The target was the protein ArsC: MKKKILFICTHNSARSQLAEGLVNTLCSNKFQAFSAGSTPTNVNPYAIEALKEIGIDIKGHYSKSINEFEGQYFDYVVTVCDNARDSCPFFPGAKKYIHASFKDPSSVVGNSEEILNAFRKTRDEIKQWILEFICNSTI

The starting design was an 88-residue minibinder: GNEEYLRRLLEEFKRKAEKRKEKFLGLVKNKDHVEFLFQWAVKFAEYGVPADIAENALRDLAESMGNEELEDVVEELVKLYREYWRRR

Co-folded model of the target and the binder:
């Protein structure tokens, strides 16, 4: 049986969407990932583009409230907020809780290429973390 | 009634937690880690999470942060949460 992971950030527009797409592509044989936020907005187009560049399609993703998962059980809840800048949303209902801080690439001000580079960096940091601590873990 | 008692008990927990947090903000280098753990402990208490579940979650979160200075923080939070839950 696949284990269920819920990734949470504030808006469910960037970091948690990147994480969901990465897990569901890189280790879908072991895990099924979901994502949510406390104040959902829209999936950031730069998150879509950054994942597309490495062959991951999240065009069907949408930003959603953690309330849509109320009462559900997850094997892991992972908060991906930046402690210094974000109020990390709370979700009760996991077997195990993990906090993995990543900066919000949406906060970068610049031209399209500068913003996309911030998303690429965050994507790669999240990917490395996922491979090391989620996909390749001996759980 | 029972609702009023539980509200006052939660307020007492929050006041004790704040005092302990201020102590650790002076002792632990990464203050954001301290703030995070106390924030989640308060949220667990507000949501009414049983002590054994909240304790395991707080230990999980602290371990995932990779900061050895948090051991004392977690043990104090667990102690406070057990007291709160026992009286609840």
């Amino acid at each position: 049986m696949k284990k269920k992971i819920l990734f949470i950030c504030t808006h469910n527009s960037a970091r948690s969407q990147l994480a969901e797409g990465l897990v569901n592509t890189l280790c879908s044989n072991k895990f099924q990932a979901f994502s949510a936020g406390s104040t959902p907005t829209n999936v950031n187009p730069y998150a879509i583009e950054a994942l597309k560049e490495i062959g991951i399609d999240i065009k069907g993703h949408y930003s959603k409230s953690i309330n849509e998962f109320e009462g559900q059980y997850f094997d892991y809840v992972v908060t991906v907020c930046d402690n210094a800048r974000d109020s990390c949303p709370f979700f009760p209902g996991a077997k195990k809780y993990i906090h993995a801080s990543f900066k919000d690439p949406s906060s970068v001000v610049g031209n399209s290429e500068e913003i996309l580079n911030a998303f690429r960096k965050t994507r790669d940091e999240i990917k490395q973390w996922i491979l090391e601590f989620i996909c390749n873990s001996t759980i | 009634g029972n609702e009023e008692y539980l509200r006052r008990l939660l307020e007492e927990f929050k006041r004790k937690a704040e005092k302990r947090k201020e102590k650790f903000l002076g002792l632990v280098k990464n203050k954001d880690h301290v703030e995070f753990l106390f924030q989640w402990a308060v949220k667990f208490a507000e949501y009414g999470v049983p002590a054994d579940i909240a304790e395991n979650a707080l230990r999980d979160l602290a371990e995932s942060m990779g900061n050895e200075e948090l051991e004392d923080v977690v043990e104090e939070l667990v102690k406070l949460y057990r007291e709160y839950w026992r009286r609840r």

The site on ArsC combined strand residues, including T79 and the stretch from K96 to H99, with a loop bearing C88, F90 and P92. The binder's second helix presented the aromatic residues F36, W40, F44 and Y47 to this surface, while its third helix lay against target K96 to H99. All structures and binding outcomes described here come from computation, and none was measured. Each variant was made from the best design so far, called the baseline, and compared with it.

The first variant, E68P, replaced a glutamate in the binder's fourth helix that had no lasting contact with ArsC. Predicted binding was unchanged. The proline made no contact either, which probably explains why so different a residue was tolerated.

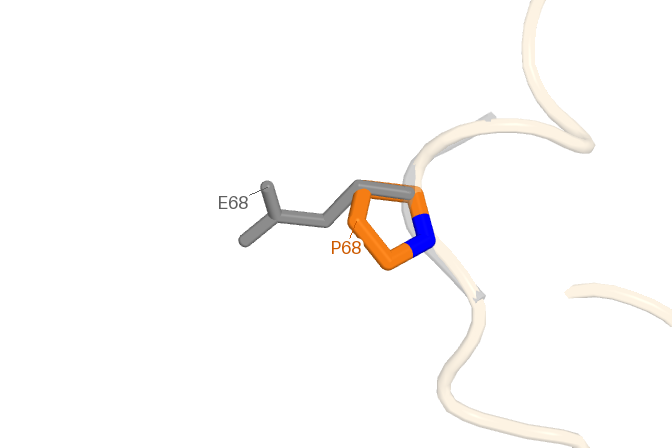
E68P, with no target residue near enough to draw; close-ups show the old side chain in gray, the new one in orange and target residues in blue. Only one of the repeated predictions is pictured each time, with dashes for its possible hydrogen bonds; a bond that most other predictions lack is treated as absent in the text.

Y47H changed a second-helix tyrosine that rested against target F90 and P92. The predicted effect was neutral. Histidine touched only F90, suggesting that a smaller ring could serve here.

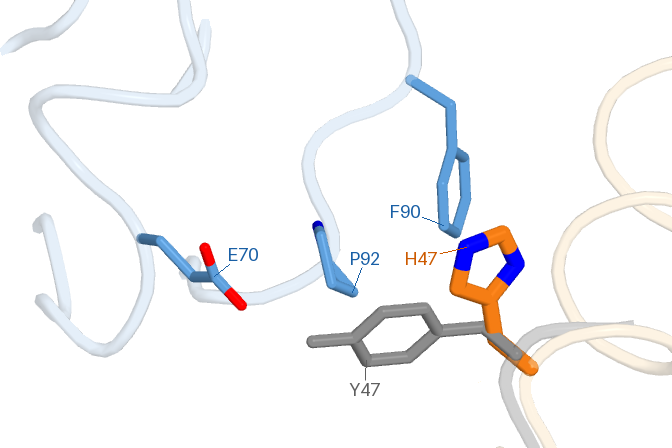
Y47H beside target E70, F90 and P92.

Q39T+W40V+M65H altered both interface helices. Q39 had grazed target S87 and C88, W40 had packed against target T79, F90 and Y97, and M65 had met target H99. Predicted affinity fell sharply, and the binder could no longer be placed reliably. Losing the broad tryptophan ring between loop and strands is a plausible cause, although the mutations were not tested separately.

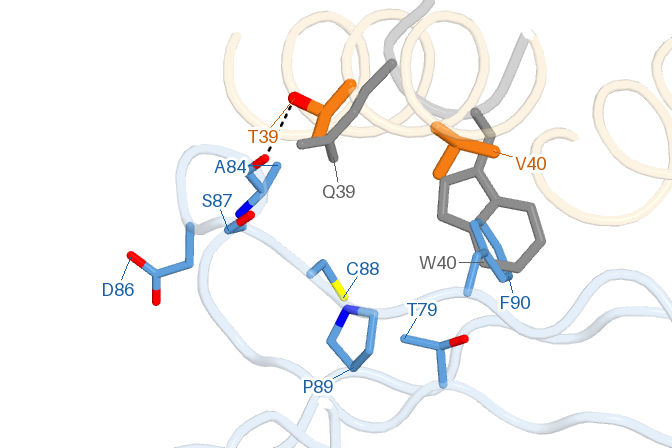
W40V and Q39T among target T79, S87, C88, P89 and F90.

D32G removed a second-helix aspartate that had no steady partner on the target. Predicted binding was improved, and the variant became the baseline. Glycine just brushed target N83, while binder D60 lost its packing against target Y97. These small shifts do not readily explain the gain.

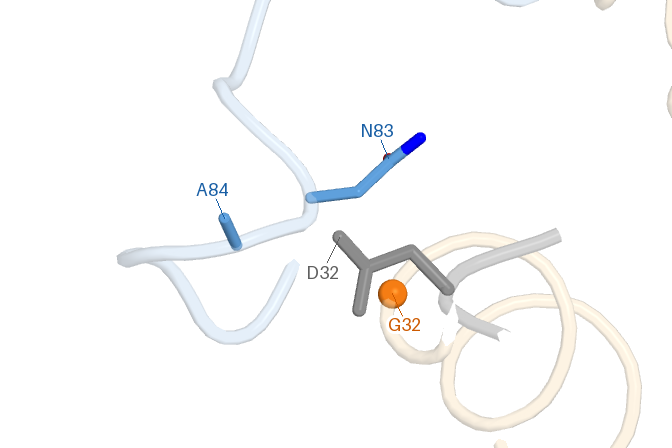
D32G near target N83 and A84.

Y47H was then tried with G32 in place, the tyrosine still lying against target F90 and P92. Again the calculation showed no preference, and tyrosine stayed. This time histidine kept both contacts.

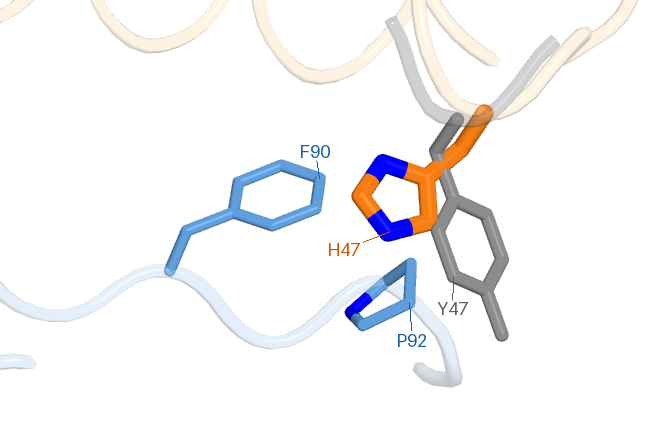
Y47H with target F90 and P92.

Q39H+A57S+D60A changed the glutamine bordering target S87 and C88, along with two third-helix residues: A57, against target Y97, and D60, against target K96. The combination was strongly disfavored by the calculation. No dependable bound structure emerged. A hydroxyl may fit poorly against Y97, or the acid beside K96 may have been missed, but neither can be singled out.

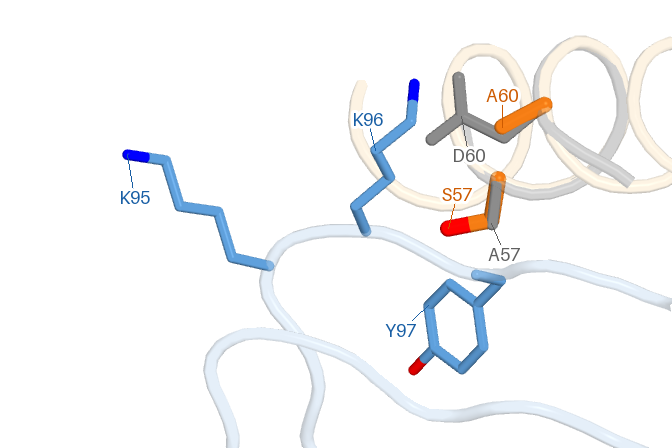
A57S and D60A laid onto the earlier design's pose, with target K95, K96 and Y97.

S64K replaced a third-helix serine that touched target I98 and hydrogen-bonded to the backbone of target H99. Predicted binding was greatly reduced, and the binder's placement became uncertain. Lysine was probably too long to reproduce a bond made so close to the strand.

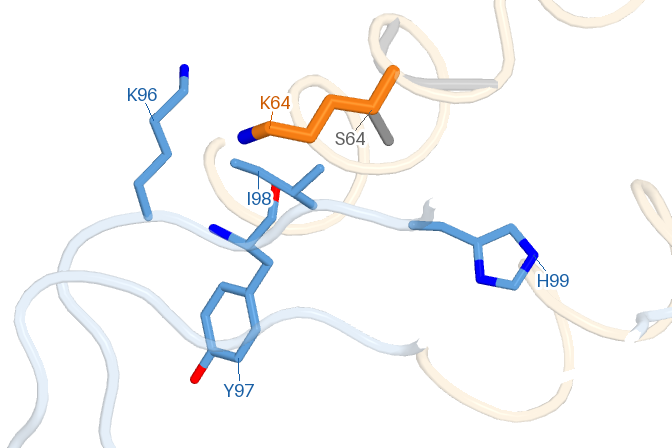
S64K overlaid on the earlier design's pose, beside target K96 to H99.

S64V put a compact, nonpolar side chain at the same spot beside target I98 and H99. It too was predicted to destabilize the complex severely, and it gave no reliable model. Valine is branched and lacks a hydroxyl, so the two substitutions together suggest a need for both small size and hydrogen bonding.

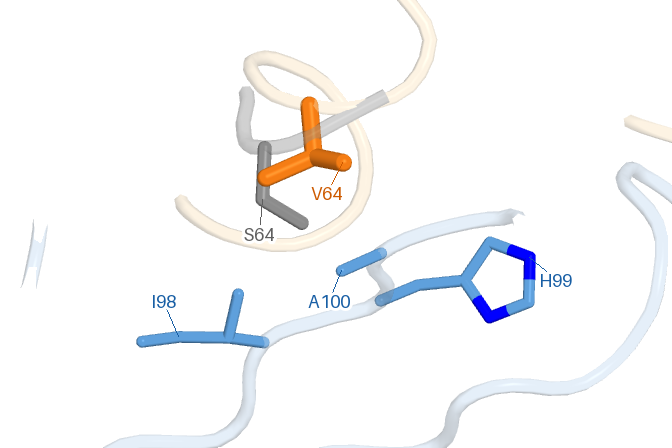
S64V next to target I98, H99 and A100.

In K43R+A57R+D60N, the original residues had packed against target F90, Y97 and K96, respectively. The predicted effect was strongly negative, with no trustworthy arrangement of the two chains. Arginine may have crowded the space where alanine met Y97. Both variants that altered binder A57 and D60 fared badly, though neither isolated a cause.

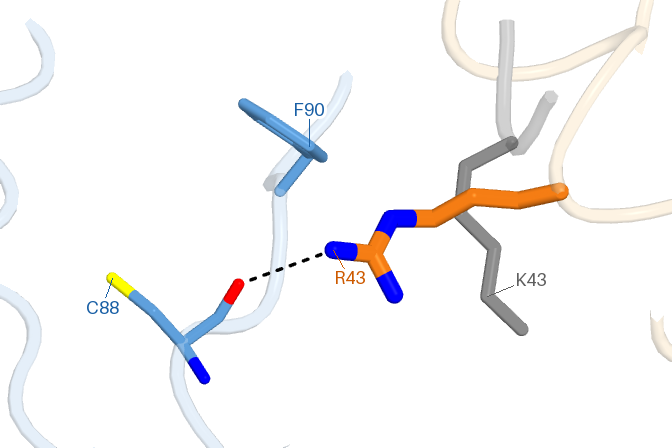
K43R alongside target C88 and F90.

I53H exchanged a third-helix isoleucine that made no persistent target contact. Predicted affinity rose substantially, and H53 joined G32 in the baseline. The histidine packed against target Y97 and formed hydrogen bonds to that residue and to the backbone of target P92. Elsewhere, binder F44 reached P92, and binder D60 regained its packing on Y97 and bonded to its backbone. A flat ring able to donate and accept hydrogen bonds seems well suited to bridging the target's loop and strand.

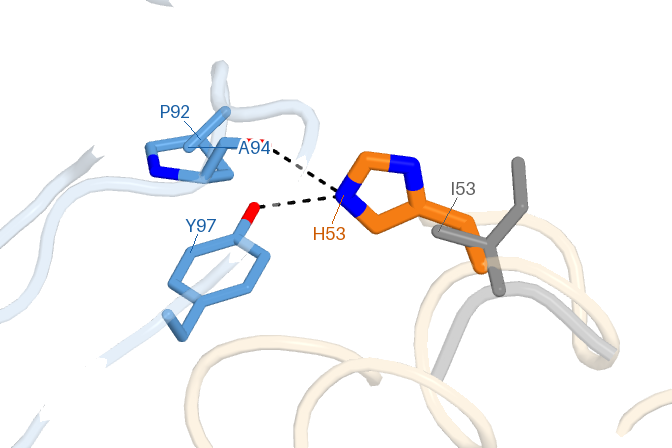
I53H with target P92, A94 and Y97.

H33E+W40F+Y47L reworked the second helix. H33 had hydrogen-bonded to target N83, W40 had spanned target T79, P89, F90 and Y97, and Y47 had covered target F90 and P92. Predicted binding was much reduced. Leucine kept the tyrosine's partners, but glutamate only skimmed N83, and phenylalanine missed T79 and P89. Binder H53 and D60 also lost their bonds to the target backbone, although D60 gained packing on target K96. The smaller ring and the lost hydrogen bonds may all have contributed.

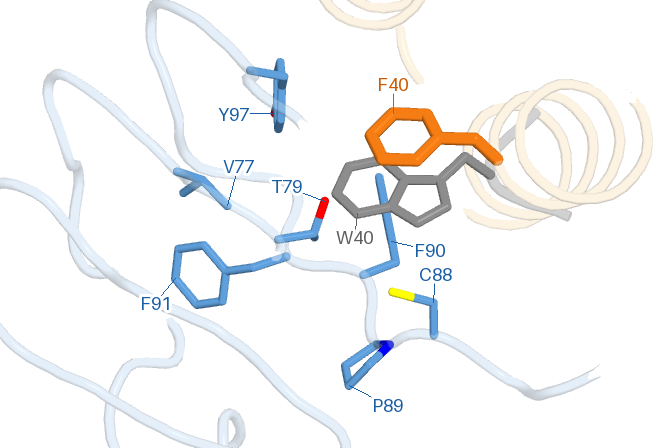
W40F amid target T79, P89, F90, F91 and Y97.

H53F replaced the histidine bonded to target P92 and Y97. Predicted affinity fell. Phenylalanine packed against both residues but could form neither hydrogen bond, and binder L61 lost touch with target I98. Histidine's advantage over both isoleucine and phenylalanine therefore probably lay in its ring nitrogens.

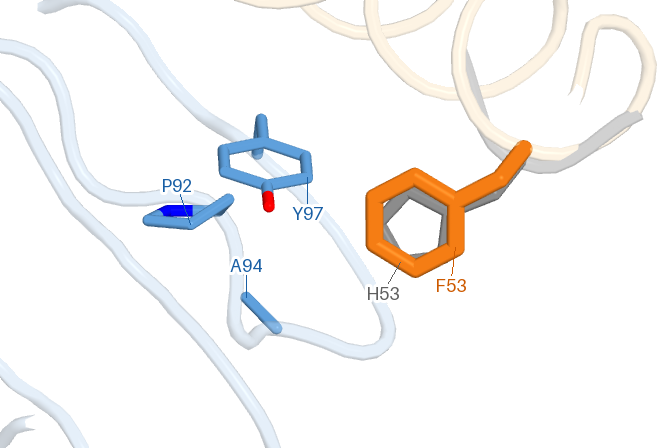
H53F beside target P92, A94 and Y97.

F24H+Q39N+Y47H changed a first-helix phenylalanine with no regular target contact, a glutamine that by now hydrogen-bonded to target S87, and the tyrosine on target F90 and P92. The variant was favored by the calculation, and all three mutations entered the baseline. H24 remained out of contact, N39 only grazed target C88, and H47 retained just F90. These sparser contacts do not account for the improvement, and no single mutation can take the credit.

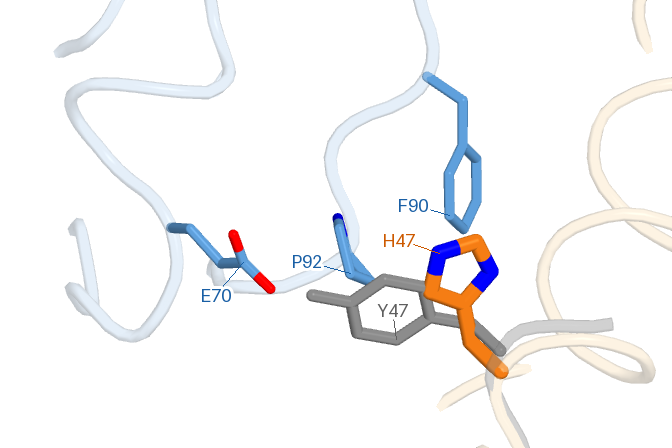
Y47H, one mutation of this variant, near target E70, F90 and P92.

V49G removed a side chain in a binder loop that lightly touched target P92. It was predicted to destabilize the complex. Glycine made no steady contact, binder H33 lost its bond to target N83, and binder W40 parted from target T79 and P89. Binder H47 and D60 did gain packing on target P92 and K96, respectively. Such scattered changes suggest that valine helped position the interface helices.

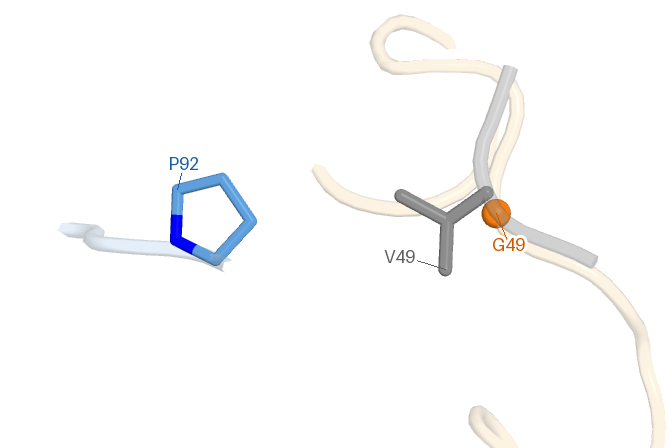
V49G near target P92.

H33Q replaced the second-helix histidine that both packed against and hydrogen-bonded to target N83. Predicted affinity held level, and histidine was kept. Glutamine scarcely reached N83, so that hydrogen bond appears dispensable.

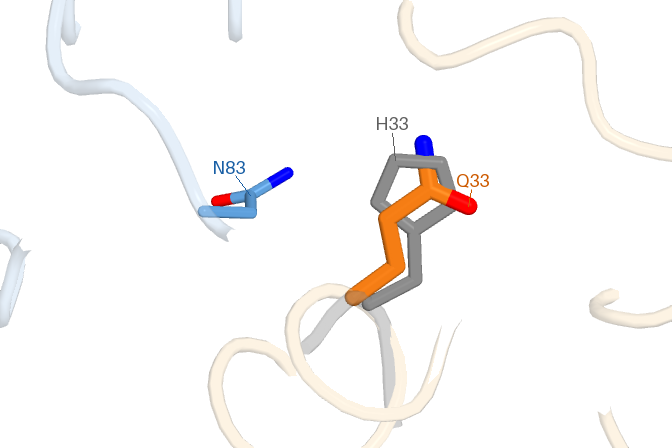
H33Q beside target N83.

V49L enlarged the binder loop residue at the fringe of target P92. The calculation strongly disfavored it. Leucine still made only glancing contact, and although binder H47 gained packing on P92, binder H53 lost its packing on target Y97. The extra bulk may have disturbed H53. With glycine also disfavored, this position seemed to need a side chain of about valine's size and shape.

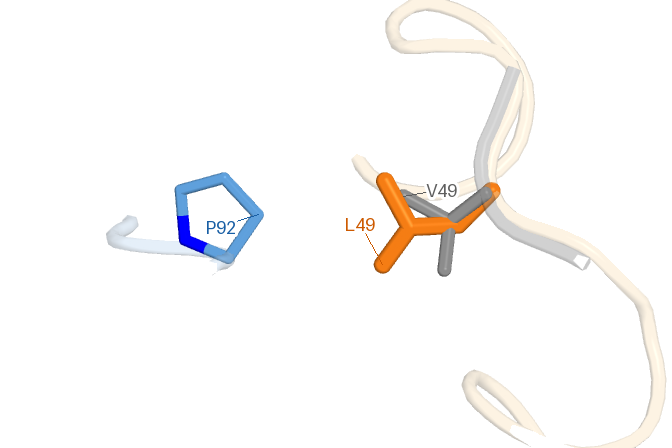
V49L next to target P92.

F38V shrank a second-helix residue that did not engage ArsC. Predicted binding was essentially unchanged, and the baseline stood. Valine also stayed clear of the target, consistent with a position outside the binding face.

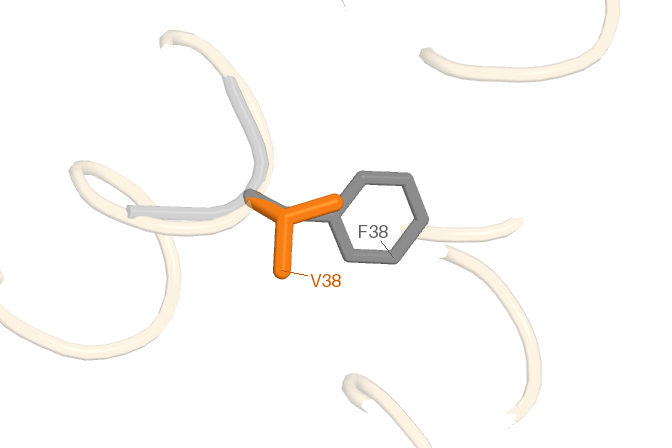
F38V, with no target residue close enough to show.

R59K swapped a third-helix arginine, which had no stable target contact, for lysine. The predicted effect was negligible, and arginine remained. Lysine likewise found no partner and kept the positive charge, so presumably little was disturbed.

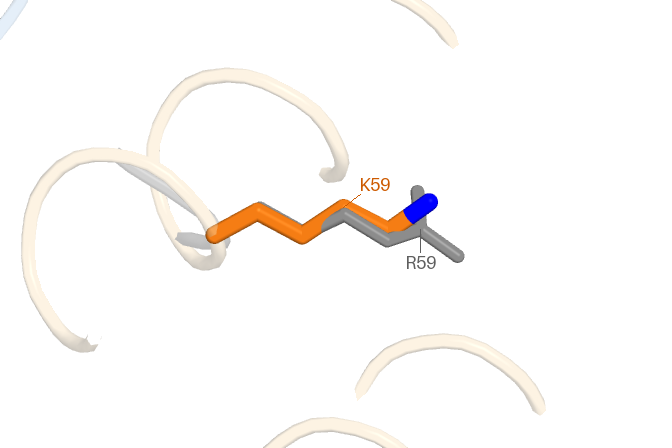
R59K, with no target residue within drawing range.

The best design overall carried F24H+D32G+Q39N+Y47H+I53H: GNEEYLRRLLEEFKRKAEKRKEKHLGLVKNKGHVEFLFNWAVKFAEHGVPADHAENALRDLAESMGNEELEDVVEELVKLYREYWRRR

Its predicted binding was greatly improved over the start, and its interface was modelled with confidence.

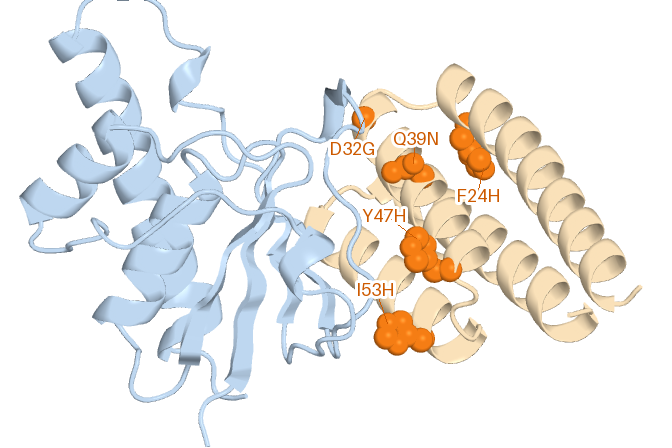
The whole final complex, with the target in pale blue, the binder in pale orange and side chains that differ from the start as orange spheres.

Against ArsC, the predictions favored a binder that paired aromatic packing with hydrogen bonds to the target backbone. On the second helix, F36, W40 and F44 covered the surface around target T79, C88 to P92 and Y97, with tryptophan reaching most widely. K43 and a ring at binder position 47, either tyrosine or histidine, added packing on target F90.

On the third helix, the clearest preferences were histidine at position 53, linking target P92 and Y97, and serine at 64, bonding to the backbone of target H99. Binder A57 and L61 supplied nonpolar packing on Y97, and M65 on H99, while D60 bonded to the Y97 backbone and formed a salt bridge with target K96. At the margins, glycine was favored at binder position 32 and valine at 49.

The predictions argued against a longer or branched nonpolar residue at binder position 64, a nonpolar one at 53, and shrinking or enlarging V49. They also suggested keeping W40, A57 and D60, though less directly, since those residues were only ever changed alongside others.